# Designing a Minibinder for 6-Carboxy-5,6,7,8-tetrahydropterin Synthase

This site on bacterial 6-carboxy-5,6,7,8-tetrahydropterin synthase poses a mixed chemical problem. The edge of a β-strand offers backbone hydrogen bonds, while nonpolar patches lie among glutamates and arginines. A binder must cover the greasy surfaces without stranding the polar groups beside them.

Target sequence: MTDRPAERYEVFVSKDYFKFNAAHFMAYPGFRERLHGHNYRVSVRVTGGLGPDGYVVDFGDIKKGARTICEEIDERTIVPLESDCIDIAQRDGQIELVCEDGSRFSIPAADCALLPIRHSSAEELASYICRRLVAELEVLASRSVNSVEVAVAEAPLQEARCRLELRPGS

Starting binder, 64 residues: MAKKSKELRELAEKENRELAEAFKKRGVKSMTISRITEKGVKSVRFDIVNYQHLVSPPGIRFDD

Predicted complex (target, then binder):
């Protein structure tokens, strides 16, 4: 037996349904995009040691979790609930947005993805998806997982990633 | 300072509290957010000492 640290393995998961088509606009003090959309692509990387079954993590759990989150955002307008420059209210089944420049939007609530993020950037979407996966995948509590990383690409060559480091089963 | 209706603010706060509880159970200790472009990679890291930022990170904006 070598005197080396335990081996760590990387599992990469990317599926045809790890995607969402969504509308958004960036807004921060002094700046607002026009409303537009992207065909976002998502991938997940998990690193850790092998469990007794020879797996880092069950791919099925990752696939189901990532698919669910993508489907919740798909075909919706992303609304950043924690924005510091968009006034946001829900009224009569609509999500009403008022921007710094006076622009107004009224979108049926069912057509919105109301996310606890500050900006609808690829970076914050990657962070949101990654945080949700880590929070919701119960299997991670019983595995020797070291990290979970989510990549979100809004276009080719335009990718953001969020990696969460975990303490394996303390 | 932008205004949110009470219902929407409470929704975001509830989701953040639930996330914080889950992160404690999972042993989350740091988060790194990156933007990858033709010109390179930009990133920011939040450690366990900044636990609030792990759950509700400040807005992230990488110029280019």
């Amino acid at each position: 037996m070598t005197d080396r640290p335990a081996e760590r393995y990387e599992v990469f998961v990317s599926k045809d349904y790890f995607k969402f088509n969504a509308a958004h606009f960036m807004a921060y003090p002094g700046f607002r995009e026009r409303l537009h959309g992207h065909n976002y692509r998502v991938s997940v990387r998990v690193t850790g040691g092998l469990g007794p079954d020879g797996y880092v993590v069950d791919f099925g759990d990752i696939k189901k979790g990532a698919r669910t989150i993508c489907e919740e955002i798909d075909e919706r307008t992303i609304v950043p609930l924690e924005s510091d420059c968009i006034d946001i209210a829900q009224r009569d089944g609509q999500i009403e947005l008022v921007c710094e420049d006076g622009s107004r939007f009224s979108i049926p609530a069912a057509d919105c993805a109301l996310l606890p993020i500050r900006h609808s950037s690829a970076e914050e979407l990657a962070s949101y998806i990654c945080r949700r996966l880590v929070a919701e995948l119960e299997v991670l509590a019983s595995r020797s997982v070291n990290s979970v990383e989510v990549a979100v690409a809004e276009a080719p060559l335009q990718e953001a990633r969020c990696r969460l480091e975990l303490r394996p089963g303390s | 300072m932008a205004k949110k209706s009470k219902e929407l603010r409470e929704l975001a706060e509830k989701e953040n509290r639930e996330l914080a509880e889950a992160f404690k159970k999972r042993g989350v200790k740091s988060m790194t957010i990156s933007r990858i472009t033709e010109k390179g990679v930009k990133s920011v890291r939040f450690d366990i000492v900044n636990y609030q930022h792990l759950v509700s990170p400040p807005g992230i904006r990488f110029d280019d």

The binder's N-terminal loop runs along target residues 81–89, and its first helix reaches across to the target's Arg131 and Ala135. Its first strand pairs with target residues 159–165, and its C-terminal region lies near the target's Glu123 and Glu124.

All structures and binding outcomes here are computed, not measured. Each variant is made from, and compared with, the working design, meaning the most favorable sequence up to that point.

## 1. L19T + R35K

With L19T + R35K, predicted affinity is higher. In the binder's first helix, Leu19 rests against the target's Arg131, whereas the smaller Thr19 only grazes Arg131 and Ala135. On the binder's strand, Lys35 keeps the salt bridge that arginine makes to the target's Glu123, with less packing. These contacts do not explain the gain, and neither swap can be credited alone. Both enter the working design.

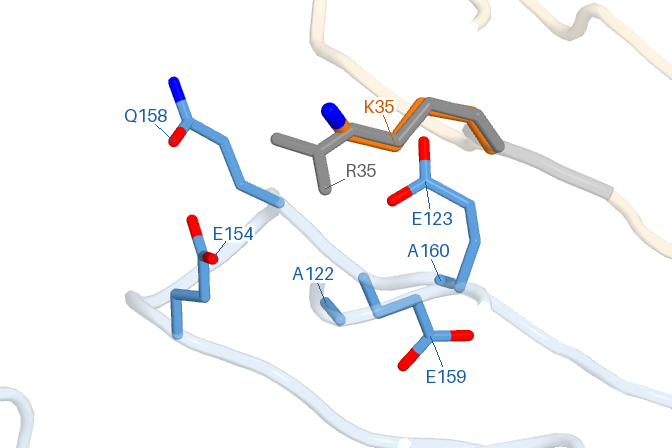
R35K near the target's Glu123, Glu154 and Glu159, with the old side chain gray, the new one orange and target residues blue. Dashes in these pictures mark polar contacts in a single prediction; the discussion ignores those that don't recur across predictions.

## 2. V55S

V55S leaves predicted affinity essentially unchanged. Binder residue 55, in the second helix, hydrogen-bonds to the target's Arg131 through its backbone. Serine does this just as valine does, which suggests that the side chain matters little. The working design keeps valine.

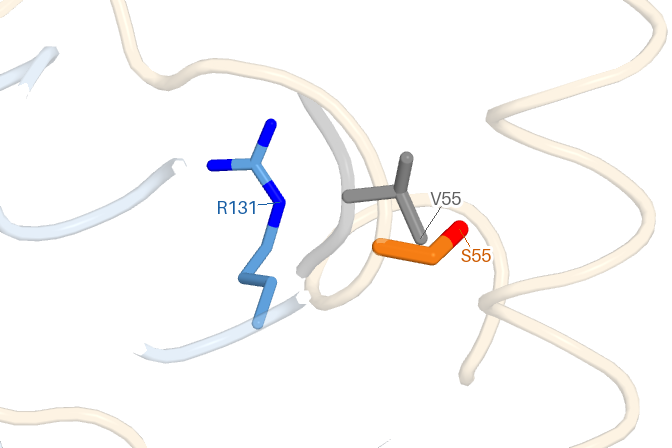
V55S beside the target's Arg131.

## 3. N16Y + S30E

N16Y + S30E comes out behind in the prediction. Asn16, in the binder's first helix, hydrogen-bonds to the target's Glu82, but tyrosine finds no lasting partner. On the binder's strand, Glu30 preserves the backbone pairing with the target's Glu165 while bringing two negative charges together. The binder's Lys4 also rearranges its contacts. Either the lost bond or the repulsion could be responsible, and both swaps are dropped.

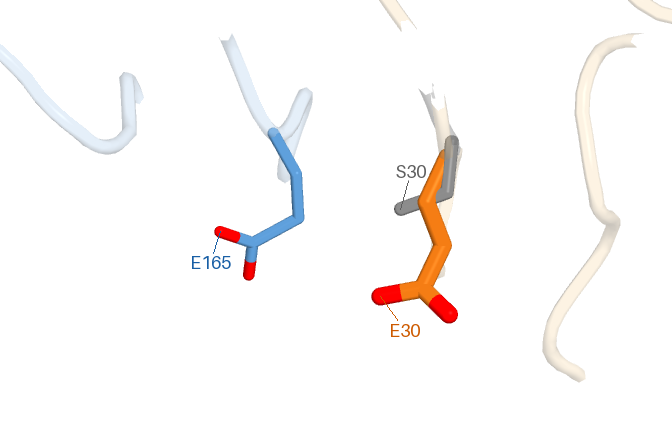
S30E beside the target's Glu165.

## 4. K29T + V55S

Predicted affinity holds about level with K29T + V55S. At the start of the binder's strand, Thr29 retains the backbone pairing with the target's Glu165 but gives up lysine's contact with Pro168. Ser55 this time loses its bond to the target's Arg131 and merely brushes Arg118. Neither lost contact appears essential, and the working design stands.

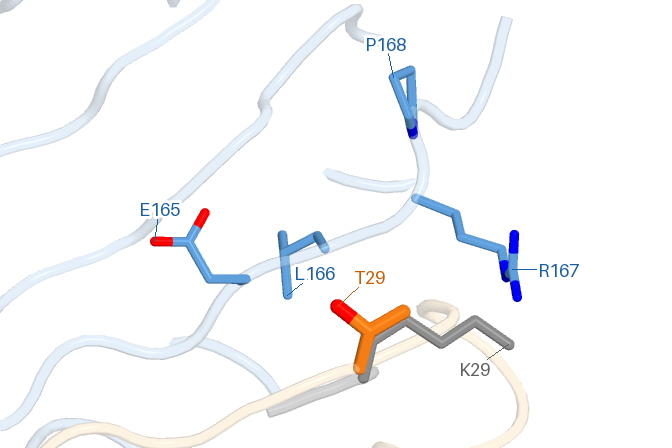
K29T alongside target residues Glu165 to Pro168.

## 5. K35H + E38V

K35H + E38V is predicted to diminish binding sharply. In the working design, the binder's strand residue Lys35 forms a salt bridge with the target's Glu123, and its loop residue Glu38 touches the target's Leu157. The variant cannot be placed reliably, so its contacts are unknown. Histidine, shorter and mostly neutral, may be a poor substitute for lysine here, but Val38 could share the blame. Neither is kept.

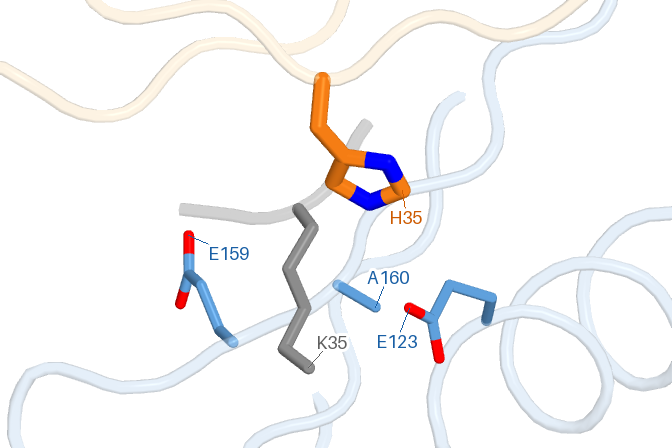
K35H near the target's Glu123, Glu159 and Ala160, with the variant laid onto the earlier design's pose.

## 6. L8R + S34G

L8R + S34G is expected to reduce affinity greatly. Leu8, in the binder's first helix, covers the target's Leu81, Ile88, Ala89 and Gln90. Arginine gains a hydrogen bond to Gln90 but leaves Ile88 and Ala89, and the binder's N-terminus loses contacts too. Gly34 still pairs with the target's Arg161, although glycine tends to destabilize strands. A charge on a greasy patch and a looser strand are both plausible causes, and the pair is discarded.

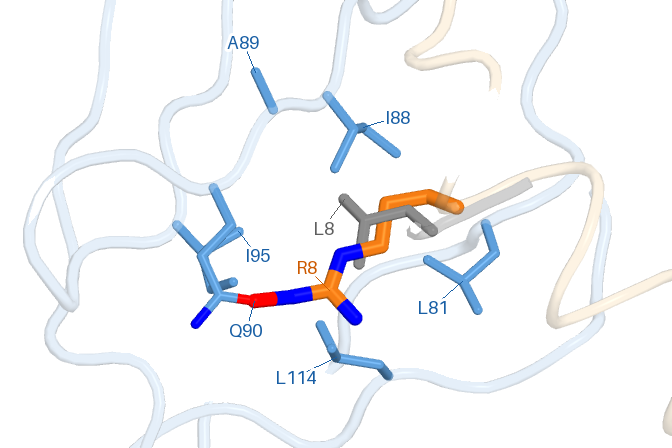
L8R among the target's Leu81, Ile88, Ala89 and Gln90.

## 7. I33V

I33V is predicted to boost binding. Both side chains project from the binder's strand onto the target's Glu123 and Cys162, and the binder's Glu38 loses its contact with the target's Leu157. No new contact accounts for the gain. Valine keeps the β-branching that suits a strand while shedding one carbon, so it may simply fit more easily. Val33 joins the working design.

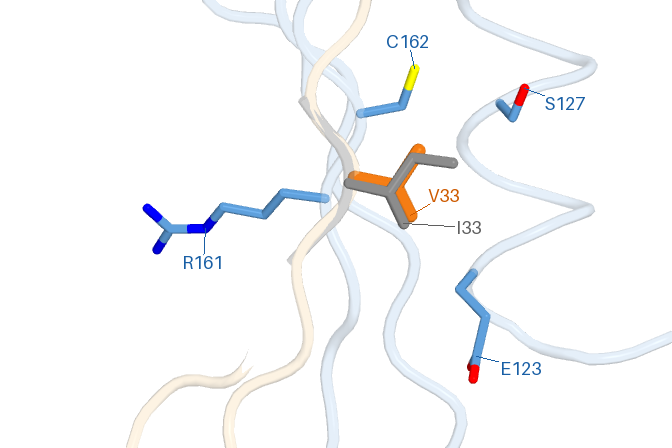
I33V near the target's Glu123, Ser127 and Cys162.

## 8. K29D + Q52F

For K29D + Q52F, predicted affinity is lower. The binder's Asp29 maintains the strand pairing with the target's Glu165, and residue 52, in the second helix, has no persistent contact as either glutamine or phenylalanine. Elsewhere, the binder's Val55 and Ser56 lose their hydrogen bonds to the target's Arg131 and Glu82. Aspartate's negative charge and weak strand preference may contribute, but its effect is not isolated. Both swaps are set aside.

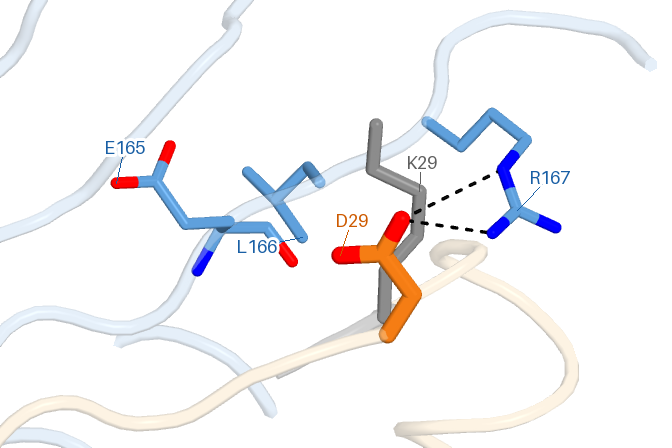
K29D beside the target's Glu165, Leu166 and Arg167.

## 9. V28M + M31W

V28M + M31W comes out far behind in the prediction. In the loop before the binder's strand, Met28 presses against the target's Val134, Leu164 and Leu166, which valine only skims. On the strand, Trp31 meets the target's Cys162 and Leu164, as methionine does. However, the binder's Arg26 and Gly27 lose hydrogen bonds to the target backbone, suggesting that the added bulk displaces this turn. The working design is unchanged.

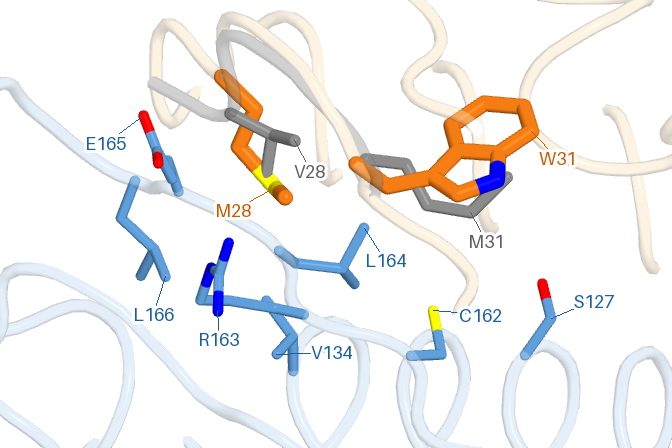
V28M + M31W near the target's Val134, Cys162, Leu164 and Leu166.

## 10. S5M

S5M is expected to reduce affinity. Ser5, in the binder's N-terminal loop, pairs its backbone with the target's Ile88 and touches Ala89. Methionine leans on Asp87 and Ile88 instead, and the pairing disappears, along with contacts from the binder's Ala2 and Lys3. The larger side chain seems to push the loop out of position, so serine stays.

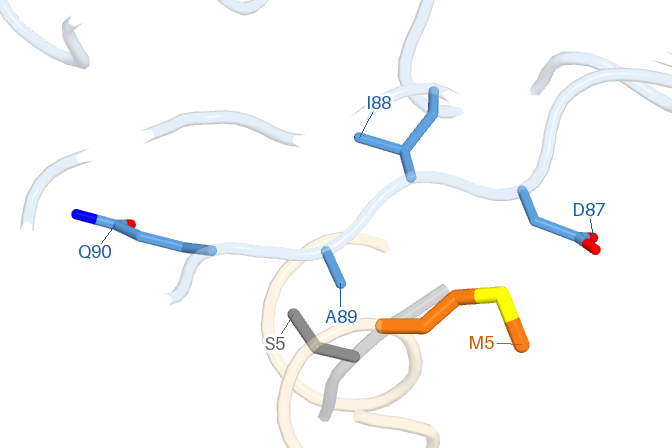
S5M along target residues Asp87 to Gln90.

## 11. S30T

Predicted affinity is lower with S30T. The binder's strand still pairs with the target's Glu165, but the distant Val55 and Ser56 of the binder lose their hydrogen bonds to the target's Arg131 and Glu82. Threonine normally suits strands, and the local contacts offer no explanation. With glutamate also appearing here in an unfavorable variant, the small serine may fit best, and it is retained.

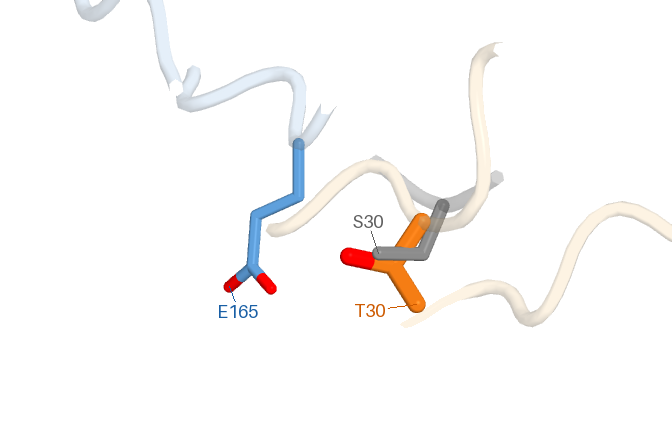
S30T next to the target's Glu165.

## 12. K35R + F62R

K35R + F62R is predicted to diminish binding. The binder's Lys35 now makes only glancing contact with the target's Glu123, and arginine restores a salt bridge there. In the binder's C-terminal loop, however, Phe62 lies against that same glutamate, while Arg62 fails to settle on the target. Losing the ring may outweigh the salt bridge, although this variant also reverses a swap from a favorable pair. Neither change is adopted.

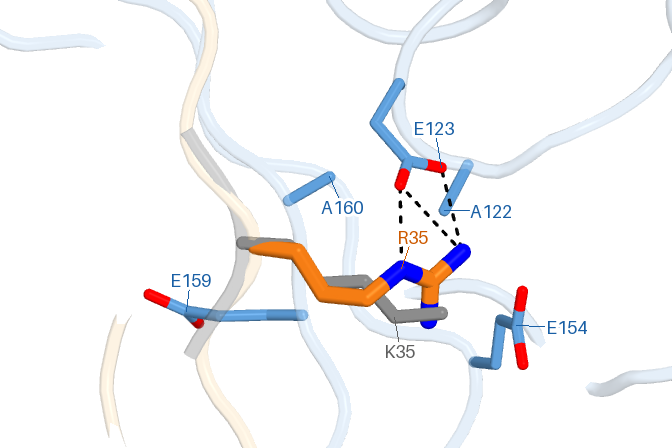
K35R near the target's Glu123, Glu154 and Glu159.

## 13. R61A + F62L

R61A + F62L comes out behind in the prediction. In the binder's C-terminal loop, Arg61 rests on the target's Tyr28 and Phe62 on its Glu123. Alanine loses the tyrosine and scarcely reaches Glu123, while leucine makes no stable contact. Both replacements tried for Phe62 thus disengage, hinting that its flat ring matters, though neither is tested alone. Arg61 and Phe62 remain.

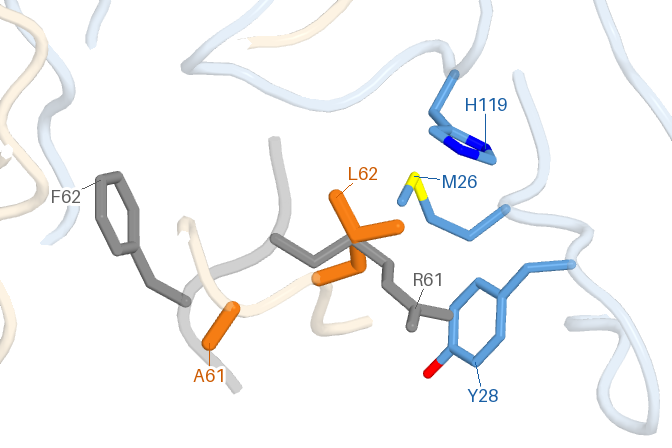
R61A + F62L near the target's Met26, Tyr28 and His119, with the old binder laid onto the new pose.

## 14. F23V

With F23V, predicted affinity is lower. From the binder's first helix, Phe23 spans the target's Arg131, Val134 and Leu164. Valine keeps the first two and adds Ala135, but loses Leu164, and the binder's N-terminal contacts also shift. The ring probably supplies the reach needed to bridge the target's helix and strand, and the working design keeps it.

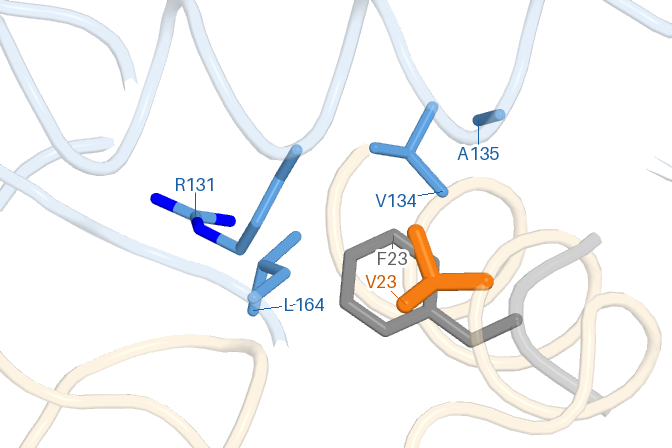
F23V among the target's Arg131, Val134, Ala135 and Leu164.

## 15. R26L + I60T

R26L + I60T is expected to reduce affinity. Arg26, at the end of the binder's first helix, hydrogen-bonds to the backbone of the target's Val134, Ala135 and Leu137. Leucine trades those bonds for nonpolar contact with Val134, Leu140, Ala141 and Leu166. In the binder's C-terminal loop, Thr60 loses isoleucine's backbone bond to the target's Glu124 and most of its packing against Glu123 and Glu124. The new greasy contacts apparently cannot offset these losses, and the pair is dropped.

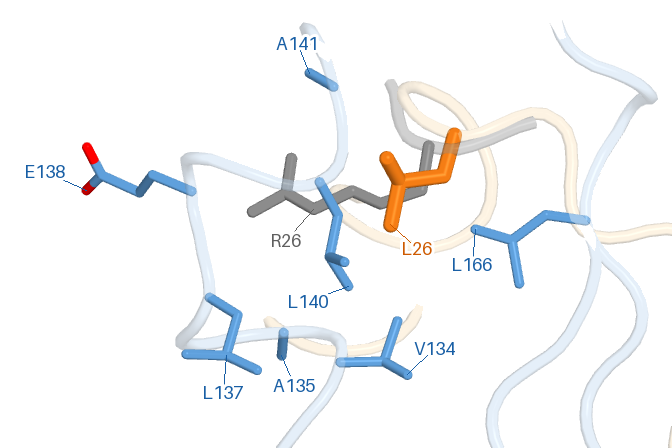
R26L near the target's Val134, Ala135, Leu137, Leu140, Ala141 and Leu166.

## 16. K4L + I36S

K4L + I36S is predicted to diminish binding. In the binder's N-terminal loop, Lys4 lays its hydrocarbon stem against the target's Leu81 and Ile88 and hydrogen-bonds to the backbone of Ser83 and Ile86. Leucine can do only the first job. Ser36 preserves the binder's strand pairing with the target's Glu159. The missing lysine bonds are the more visible cause, though serine may also weaken the strand. Neither swap is carried forward.

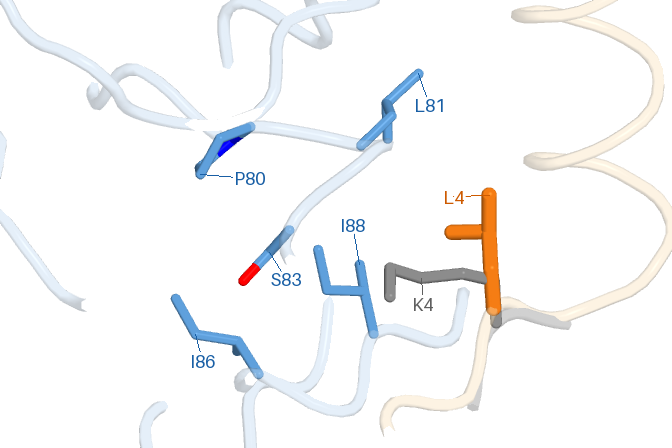
K4L among the target's Leu81, Ser83, Ile86 and Ile88.

## 17. V28N + M31W

Predicted affinity is much lower with V28N + M31W. In the working design, the binder's loop residue Val28 skims the target's Val134, Leu164 and Leu166, and its strand residue Met31 sits against the target's Cys162 and Leu164. The variant has no dependable modelled arrangement. Tryptophan accompanies a large drop with either methionine or asparagine at position 28, making its bulk the likelier cause, though it is never tested alone. Both swaps are discarded.

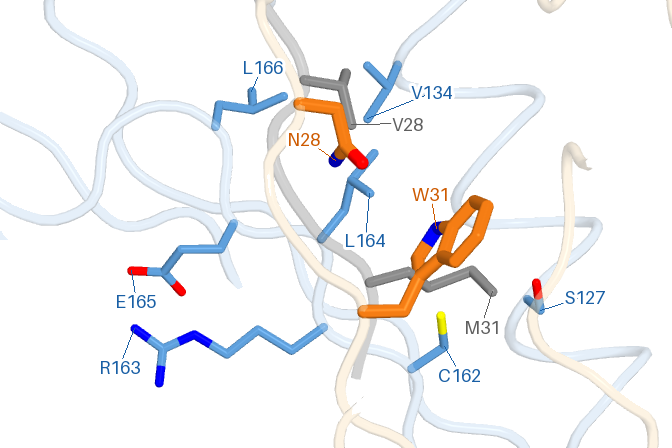
V28N + M31W near the target's Val134, Cys162, Leu164 and Leu166.

## What the target wants from a binder

The best design overall carries L19T + R35K + I33V. It comes out ahead of the starting binder in the prediction, and its interface is modelled with confidence.

Final sequence: MAKKSKELRELAEKENRETAEAFKKRGVKSMTVSKITEKGVKSVRFDIVNYQHLVSPPGIRFDD

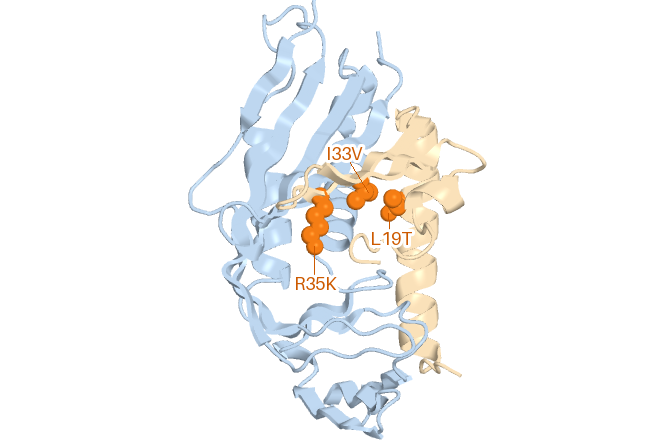
The whole final complex, with the target pale blue, the binder pale orange and side chains that differ from the start as orange spheres.

The predictions favor a binder strand, residues 29–36, paired backbone to backbone with target residues 159–165. It appears to need modest side chains: serine at 30, flexible methionine at 31 and compact valine at 33. Lysine at 35, near the target's glutamates, is favored together with threonine at 19.

On the nonpolar patches, the models favor binder Phe23 reaching the target's Leu164, and binder Leu8 covering the target's Leu81 and Ile88. Around them, binder Lys4 and Arg26 donate hydrogen bonds to the target backbone, Asn16 bonds to the target's Glu82, and a small Ser5 permits pairing with its Ile88. Binder Ile60, Arg61 and Phe62 supply the C-terminal packing, while position 55 tolerates serine.

The single swaps argue against methionine at binder position 5, valine at 23 and threonine at 30. Less certainly, because the swaps come in pairs, the predictions disfavor tryptophan at 31, charge at 8, acidic residues facing the target's Glu165, and greasy replacements for side chains that hydrogen-bond to the target.